Client: An aspartate on a target helix, ringed by heavy-chain hydrogen bonds, marks this site. The target is a ubiquinol-cytochrome c chaperone domain-containing protein from Hyphomonas: MQEAKGFPMLWARRKRTNIKRTAGALHSGMVMASLEPALYERGLAIDTFEGRAAMVTAHASLLIPRLNAMEARDGDRLAEAVNALILDGFDASFREKGVGDSSIARKMRKLAEVHYGLGKSLAEAYAVEDNARADAVAACVRRNAICMPDKEIELADYLLVRRQWLADQPDEAFLSGALFWKSLV

The starting antibody Fv is: VH: QVQLVQSGAEVKKPGASVKVSCKASGYDFTDSYINWMRQAPGQGLEWMGWINPLSGSTTYADKFQGRVTFTLDTSISTAYMELSRLRSDDTAVYYCARSEPWSPSSSGLEIWGQGTLVTVSS VL: DVVMTQSPLSLPVTLGQPASISCRSSQSRVNFRGIDPLHWYLQKPGQSPQLLIYEVSKRFSGVPDRFSGSGSGTDFTLKISRVEAEDVGVYYCMQSYFLRNTFGQGTKLEIK

Backbone model:
Amino acid sequence: MQEAKGFPMLWARRKRTNIKRTAGALHSGMVMASLEPALYERGLAIDTFEGRAAMVTAHASLLIPRLNAMEARDGDRLAEAVNALILDGFDASFREKGVGDSSIARKMRKLAEVHYGLGKSLAEAYAVEDNARADAVAACVRRNAICMPDKEIELADYLLVRRQWLADQPDEAFLSGALFWKSLV
Amino acid sequence: QVQLVQSGAEVKKPGASVKVSCKASGYDFTDSYINWMRQAPGQGLEWMGWINPLSGSTTYADKFQGRVTFTLDTSISTAYMELSRLRSDDTAVYYCARSEPWSPSSSGLEIWGQGTLVTVSS
Amino acid sequence: DVVMTQSPLSLPVTLGQPASISCRSSQSRVNFRGIDPLHWYLQKPGQSPQLLIYEVSKRFSGVPDRFSGSGSGTDFTLKISRVEAEDVGVYYCMQSYFLRNTFGQGTKLEIK
Repeated sequence: MQEAKGFPMLWARRKRTNIKRTAGALHSGMVMASLEPALYERGLAIDTFEGRAAMVTAHASLLIPRLNAMEARDGDRLAEAVNALILDGFDASFREKGVGDSSIARKMRKLAEVHYGLGKSLAEAYAVEDNARADAVAACVRRNAICMPDKEIELADYLLVRRQWLADQPDEAFLSGALFWKSLV
Repeated sequence: QVQLVQSGAEVKKPGASVKVSCKASGYDFTDSYINWMRQAPGQGLEWMGWINPLSGSTTYADKFQGRVTFTLDTSISTAYMELSRLRSDDTAVYYCARSEPWSPSSSGLEIWGQGTLVTVSS
Repeated sequence: DVVMTQSPLSLPVTLGQPASISCRSSQSRVNFRGIDPLHWYLQKPGQSPQLLIYEVSKRFSGVPDRFSGSGSGTDFTLKISRVEAEDVGVYYCMQSYFLRNTFGQGTKLEIK
């Protein structure tokens, strides 16, 4: 409560964030954006289990830092919860494919290493100065082979546009879970 | 009617700063990016950067990084460009123009201000 | 950064004759929607620039159909099928790239 009594009373009435429900909504929207058919039809993503997982990681590399950038501690809690939901989704996907319990732990460890490795590499590319950022992101995308050959510039453009779009959203869109991922087309 | 109206001509000495205004009307000011360009006498157009009135986010062209600042007063639908440590080669007409928020899919710079001549002379 | 190169830089044309202006980008840029983000502007004497063609070939509202644009990748062309006196001015191409814009150096069209 930072302002005059009558005016700030509207802000003081903000609802407490339900972390579990809100992270669920944020995760669901992000996954839906990651699986948008246009990405795959245009070669910006590869339509394999590994390619879809890489696109989820690429979108997480946009959303999770945005959540951590929020002033409120709820941002960090949402980021942790969303990332946990991503890993749960990977595990569920292995089980749906019929991967047995004896193999799950090993496959999950490997996929988690890829997830965190790609996420870190993209985060480093985003941190490059504005004039070189697009090339850094394209190089990262190419090194990790997450799109069809010769689509790296287009995918880098997509990721940077999405990054700017998330930066432009008010914190309330994240805290309420009402973030709507506009279609590519 | 959509339009951008800029502030009047300015004469400045080297080392000073100049602040050019760009007032929008006929549309929701937060629906479009405001781009800034300049054009030295007899020369071509140079893009200086943009500001998003919705979020205050900015991008500056490399040449102007560190000398230019874009700001807003959304209550009067106005964008500002401030260029500091002026040199004689900053003499130019400065333009604002709006673009769609969907870069790079925008329809280009659809609506331009009338231009503001800034003269820097000793 | 992308470099945009126009040719010719000066284009004297006989009234009623066709004109053609080339714009070359140092790097091919296709946006995530599969579109070349290349635009053309005309700055008439004493006026602000005005949009003529967007996304390579799309005419902006009110632009006569004697103006057409074509090209892809790194090579783009603006054509005027029959030059009129009102077409005098400087033509600029501009490419958008990751939220950054780059103009060509301009082509001055004059009636000889």

Consultant: That aspartate is D168. Every structure and outcome here is a computed prediction, untested by experiment. Numbering runs sequentially along each chain. Antibody residues are marked heavy or light, and the rest are the target's.

Client: Does the candidate with light Y97D and light L99V bind less well than the start?

Consultant: Yes, it is predicted to bind far less well. In the start, light Y97 rests on A134 and hydrogen-bonds to D135, while light L99 lies against Q164. The candidate has no reliable pose, but placing a carboxylate beside acidic D135 while shortening a nearby hydrophobic side chain plausibly hurts.

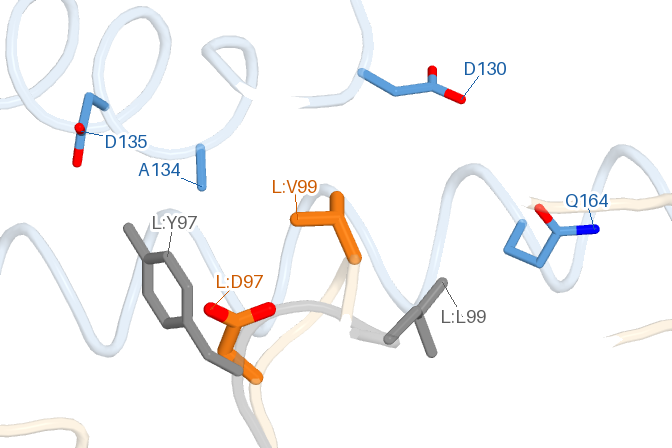
Light Y97D and light L99V overlaid on the earlier pose near target D130, A134, D135 and Q164, with old side chains gray, new ones orange and target residues blue. Only one of the repeated predictions is pictured each time, with dashes for its possible hydrogen bonds; a bond that most other predictions lack is treated as absent in the text.

Client: Do heavy W50H and light R29K make a weaker binder?

Consultant: Yes, a much weaker one in the model. Heavy W50 normally presses against Q164, and light R29 forms a salt bridge with D135. Histidine offers less surface and lysine a different charge geometry, but without a dependable pose I cannot say which matters.

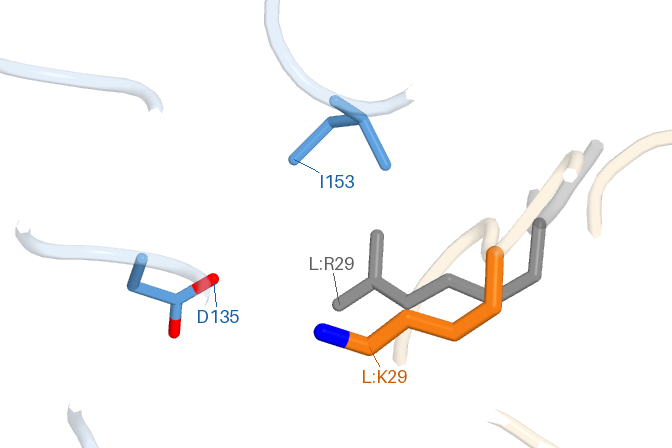
Light R29K with target D135 and I153.

Client: Do heavy Y33N and light F32L leave affinity intact?

Consultant: No, predicted affinity drops sharply. Light F32 nestles against D157, Y158, V161 and L184, with backbone hydrogen bonds to R42 and D157, whereas heavy Y33 only grazes Q164 and D168. No convincing pose emerges. Leucine may not cover the patch as a flat ring does, though either substitution could be responsible.

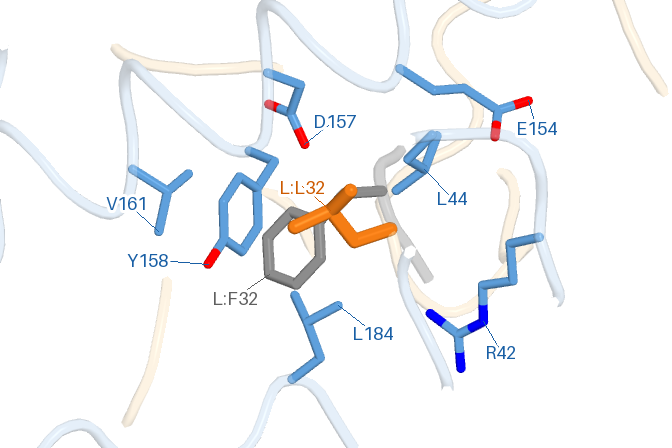
Light F32L overlaid on the earlier pose among target R42, D157, Y158, V161 and L184.

Client: True or false: with heavy N52S and heavy L54R, the antibody binds less tightly.

Consultant: False; it is predicted to bind far more tightly. Serine keeps the asparagine's hydrogen bond to D168, and arginine settles against D168 where leucine has no lasting contact. Heavy Y33 also closes onto that aspartate. Positive charge probably suits this acidic spot, and the smaller serine may make room. Both carry forward in the new incumbent, our best design so far.

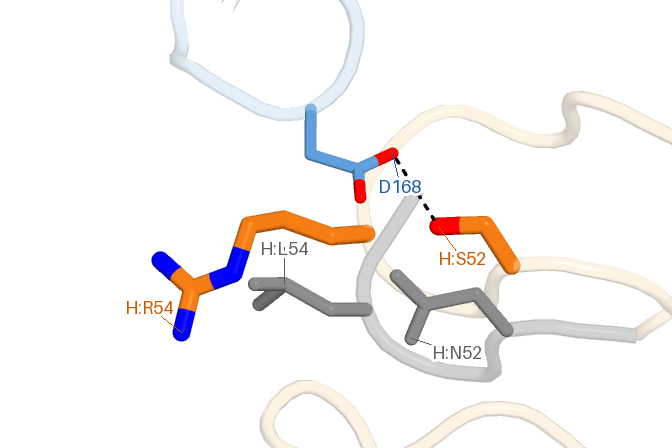
Heavy N52S and heavy L54R with target D168.

Client: Does the candidate with light Q27H and light R33Q bind less well than the incumbent?

Consultant: No, about as well by prediction, so the incumbent stays. Light position 27 has no stable contact either way. Light R33 skims R42 and L184, while glutamine hydrogen-bonds to the L184 backbone. Light F98 and light L99 gain packing, but heavy W102 leaves V161 and the light R29 salt bridge disappears. The changes may cancel out.

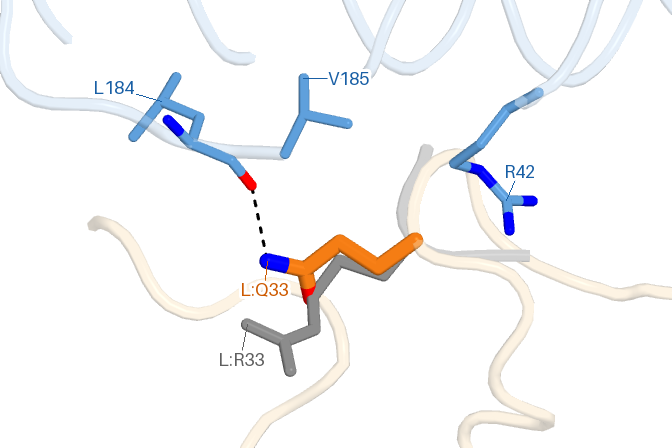
Light R33Q with target R42, L184 and V185.

Client: Do heavy Y33K and light F32N weaken the binder?

Consultant: Yes, the predicted weakening is large. In the incumbent, heavy Y33 lies against Q164 and hydrogen-bonds to D168, and light F32 covers the largely hydrophobic patch at Y158, V161 and L184. The candidate cannot be placed reliably. Small, polar asparagine seems ill suited to that patch, and lysine's charge may be poor compensation for a ring.

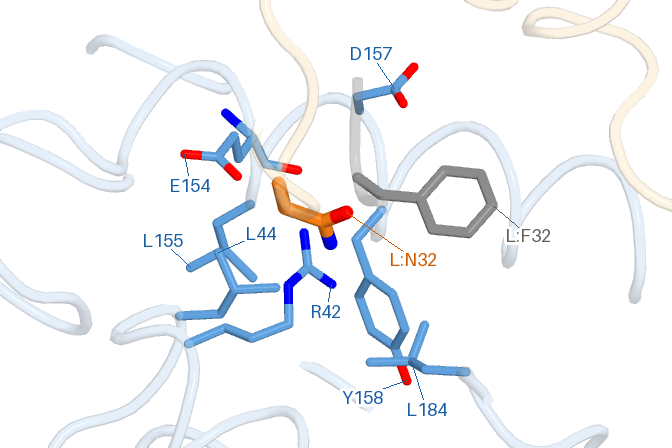
Light F32N overlaid on the earlier pose near target R42, D157, Y158 and L184.

Client: Is affinity preserved with light G34R and light R100N?

Consultant: No, computed affinity falls steeply. Light G34 only brushes R42 and E154, but arginine there pushes against R42, positive beside positive. Meanwhile light R100 gives up its packing and salt bridge with D130, leaving an asparagine that scarcely reaches N131. Both changes look electrostatically unfavorable.

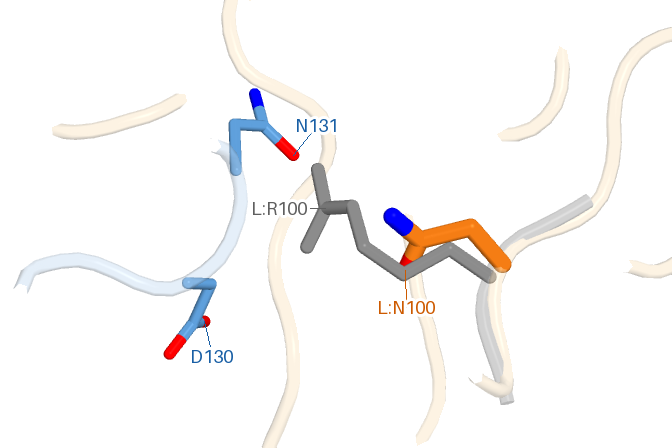
Light R100N with target D130 and N131.

Client: True or false: heavy S52N with light G34Y binds less tightly.

Consultant: True, far less tightly in the prediction. Heavy S52 hydrogen-bonds to D168, as asparagine does in the start. Light G34 sits near R42 and E154, where tyrosine might crowd the target or strain the loop. With no trustworthy pose, that remains an inference.

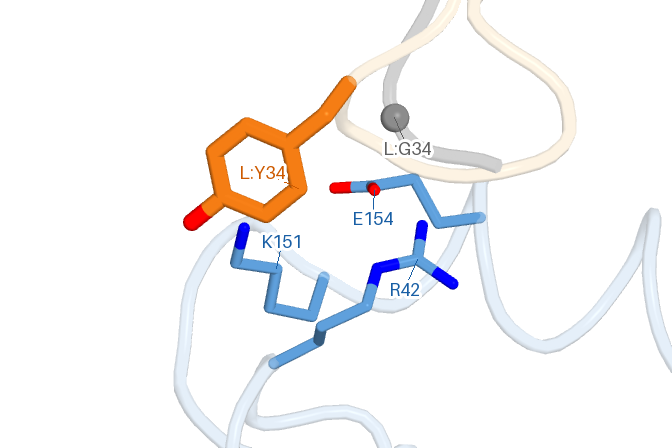
Light G34Y overlaid on the earlier pose near target R42, K151 and E154.

Client: Does heavy S52N paired with light F98I bind less well?

Consultant: Yes, modelled binding is poorer. Asparagine retains the D168 hydrogen bond, but heavy Y33 loses its packing there, hinting that serine helps seat that ring. Light F98 spans A134, A156, D157 and L160, while isoleucine reaches only D157 and L160. The cost could come from either substitution.

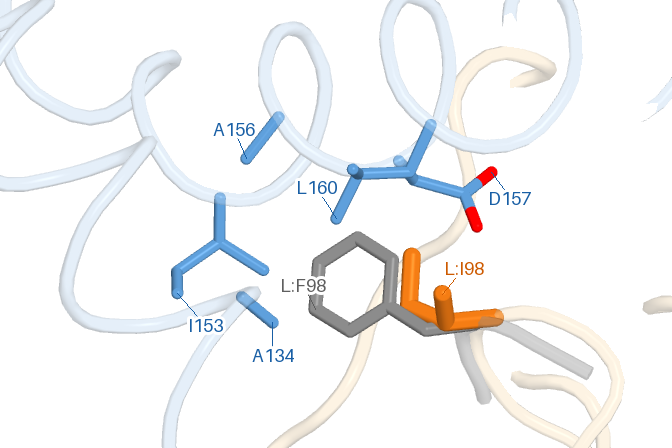
Light F98I with target A134, I153, A156, D157 and L160.

Client: Do heavy Y33R and light N31I make it a weaker binder?

Consultant: Yes, it is expected to be far weaker. Arginine trades the tyrosine's packing and hydrogen bond for a salt bridge with D168, and light position 31 goes from glancing contacts to a backbone hydrogen bond with R42. But the pose shifts: despite new packing around A167 and P170, heavy D62 lets go of N131 and heavy S55 no longer rests on D168. The salt bridge apparently cannot pay for that rearrangement.

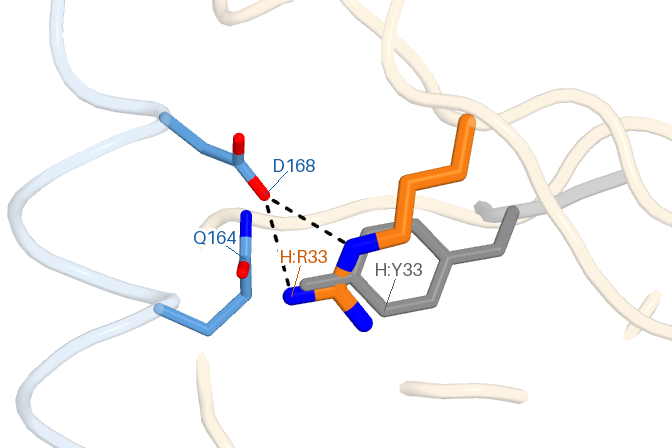
Heavy Y33R with target Q164 and D168.

Client: Do heavy T59I and heavy P101A leave affinity unchanged?

Consultant: No, predicted affinity actually increases, and both join the incumbent. Heavy position 59 merely grazes D130 before and after, and heavy position 101 has no persistent contact, so direct contacts do not explain the gain. Elsewhere, light F98 picks up I153 and light L99 picks up V161, while light R29 loses its salt bridge. Removing proline might let the heavy loop settle differently.

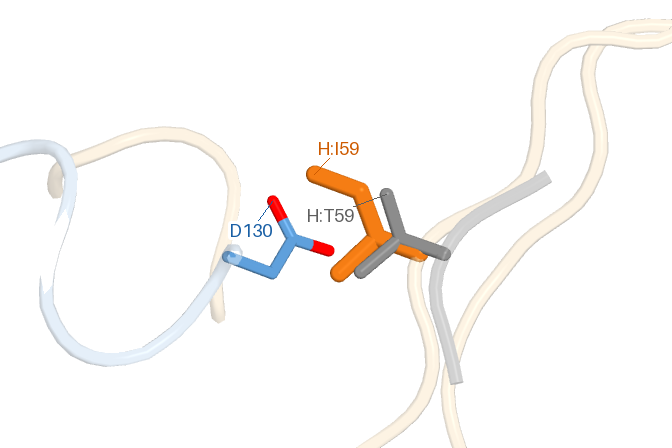
Heavy T59I with target D130.

Client: True or false: heavy R54N with light Y97K binds less tightly than this incumbent.

Consultant: True, the model has it binding less tightly. Asparagine still touches D168 but lacks arginine's charge. Light Y97 here lies across I153 and D157, whereas lysine hardly meets I153. Heavy S55 also loses packing on D168, although light R33 gains a backbone hydrogen bond to R42. The lost charge and lost ring may both contribute.

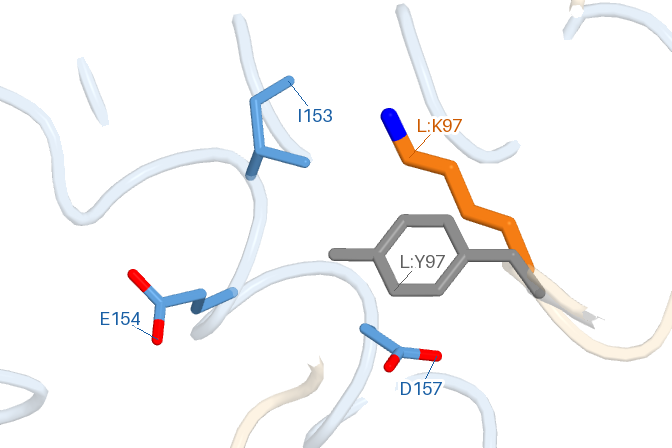
Light Y97K with target I153, E154 and D157.

Client: Does the candidate with heavy S55G and light F32L bind less well?

Consultant: Yes, far less well by prediction. Glycine removes the heavy S55 hydroxyl from beside D168, its hydrogen-bond partner, and leucine again takes the ring away from Y158, V161 and L184. No reliable pose results, as with the other replacements of light F32, though each has a companion substitution.

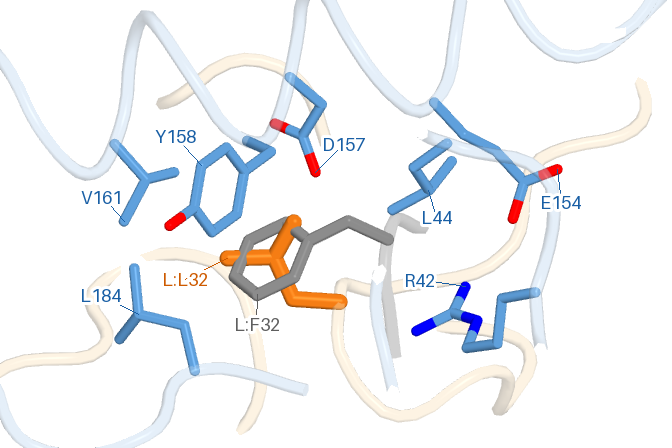
Light F32L with target R42, D157, Y158, V161 and L184.

Client: Do heavy Y33N and light R29Q give a weaker binder?

Consultant: Yes, a much weaker one is predicted. Asparagine loses the tyrosine's hold on Q164 and D168, and new packing of heavy P104 on V161 does not make up for it. Light R29 only skims I153 in this incumbent and glutamine makes no lasting contact, so the missing tyrosine is the likelier cause.

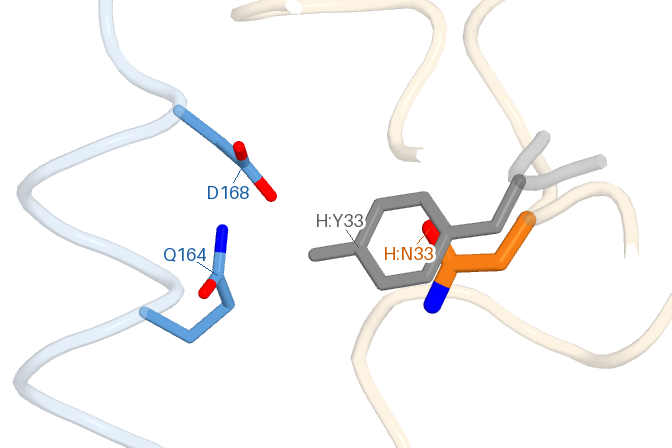
Heavy Y33N with target Q164 and D168.

Client: Do heavy I59T and light F98V leave affinity as it is?

Consultant: No, computed affinity actually rises, and both are kept. The restored threonine grazes D130 just as isoleucine does. Valine gives up phenylalanine's contacts with I153, A156 and L160 but keeps A134 and D157, including the backbone hydrogen bond. Light L99 leaves V161, yet light R29 regains D135, light V30 meets E154 and light Y97 meets A134. A compact valine may let its neighbors approach, though its effect is not isolated.

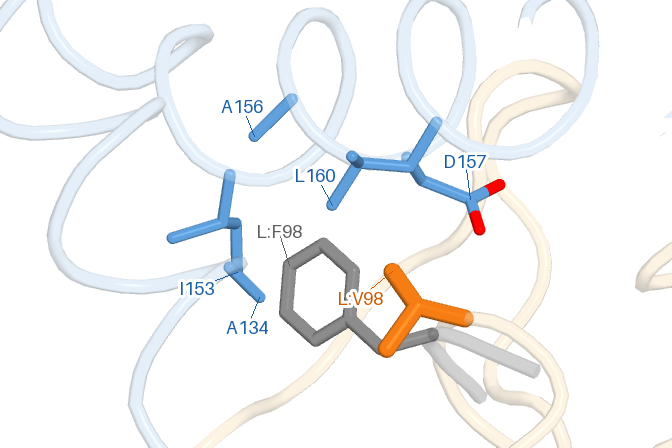
Light F98V with target A134, I153, A156, D157 and L160.

Client: Which design is best overall?

Consultant: That incumbent, predicted to bind far better than the start. It carries heavy N52S, heavy L54R, heavy P101A and light F98V: VH: QVQLVQSGAEVKKPGASVKVSCKASGYDFTDSYINWMRQAPGQGLEWMGWISPRSGSTTYADKFQGRVTFTLDTSISTAYMELSRLRSDDTAVYYCARSEAWSPSSSGLEIWGQGTLVTVSS VL: DVVMTQSPLSLPVTLGQPASISCRSSQSRVNFRGIDPLHWYLQKPGQSPQLLIYEVSKRFSGVPDRFSGSGSGTDFTLKISRVEAEDVGVYYCMQSYVLRNTFGQGTKLEIK

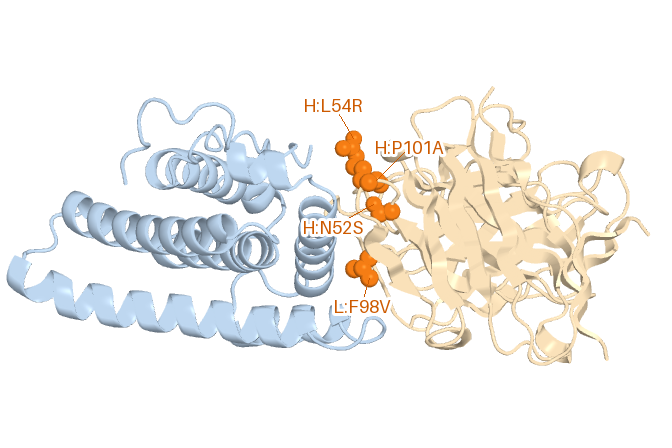
The final complex, with the target pale blue, the binder pale orange and side chains that differ from the start as orange spheres.

Client: So what does this target want from a binder?

Consultant: The predictions favor surrounding Q164 and D168 with rings and hydrogen-bond donors: aromatics at heavy 33, 50 and 102, serines at heavy 52, 55 and 57, and arginine at heavy 54. They favor light F32 on the Y158, V161 and L184 patch, and light Y97 beside a compact light V98 at A134 and D157. Light R100 pairs with D130 and heavy D62 with N131, while the light R29 bridge to D135 seems more negotiable.

Because the substitutions come in pairs, single-position lessons are inferences. Still, the predictions argue against removing the rings at heavy 33 and 50 or light 32 and 97, adding bulk at light G34, and placing like charges beside R42 or D135.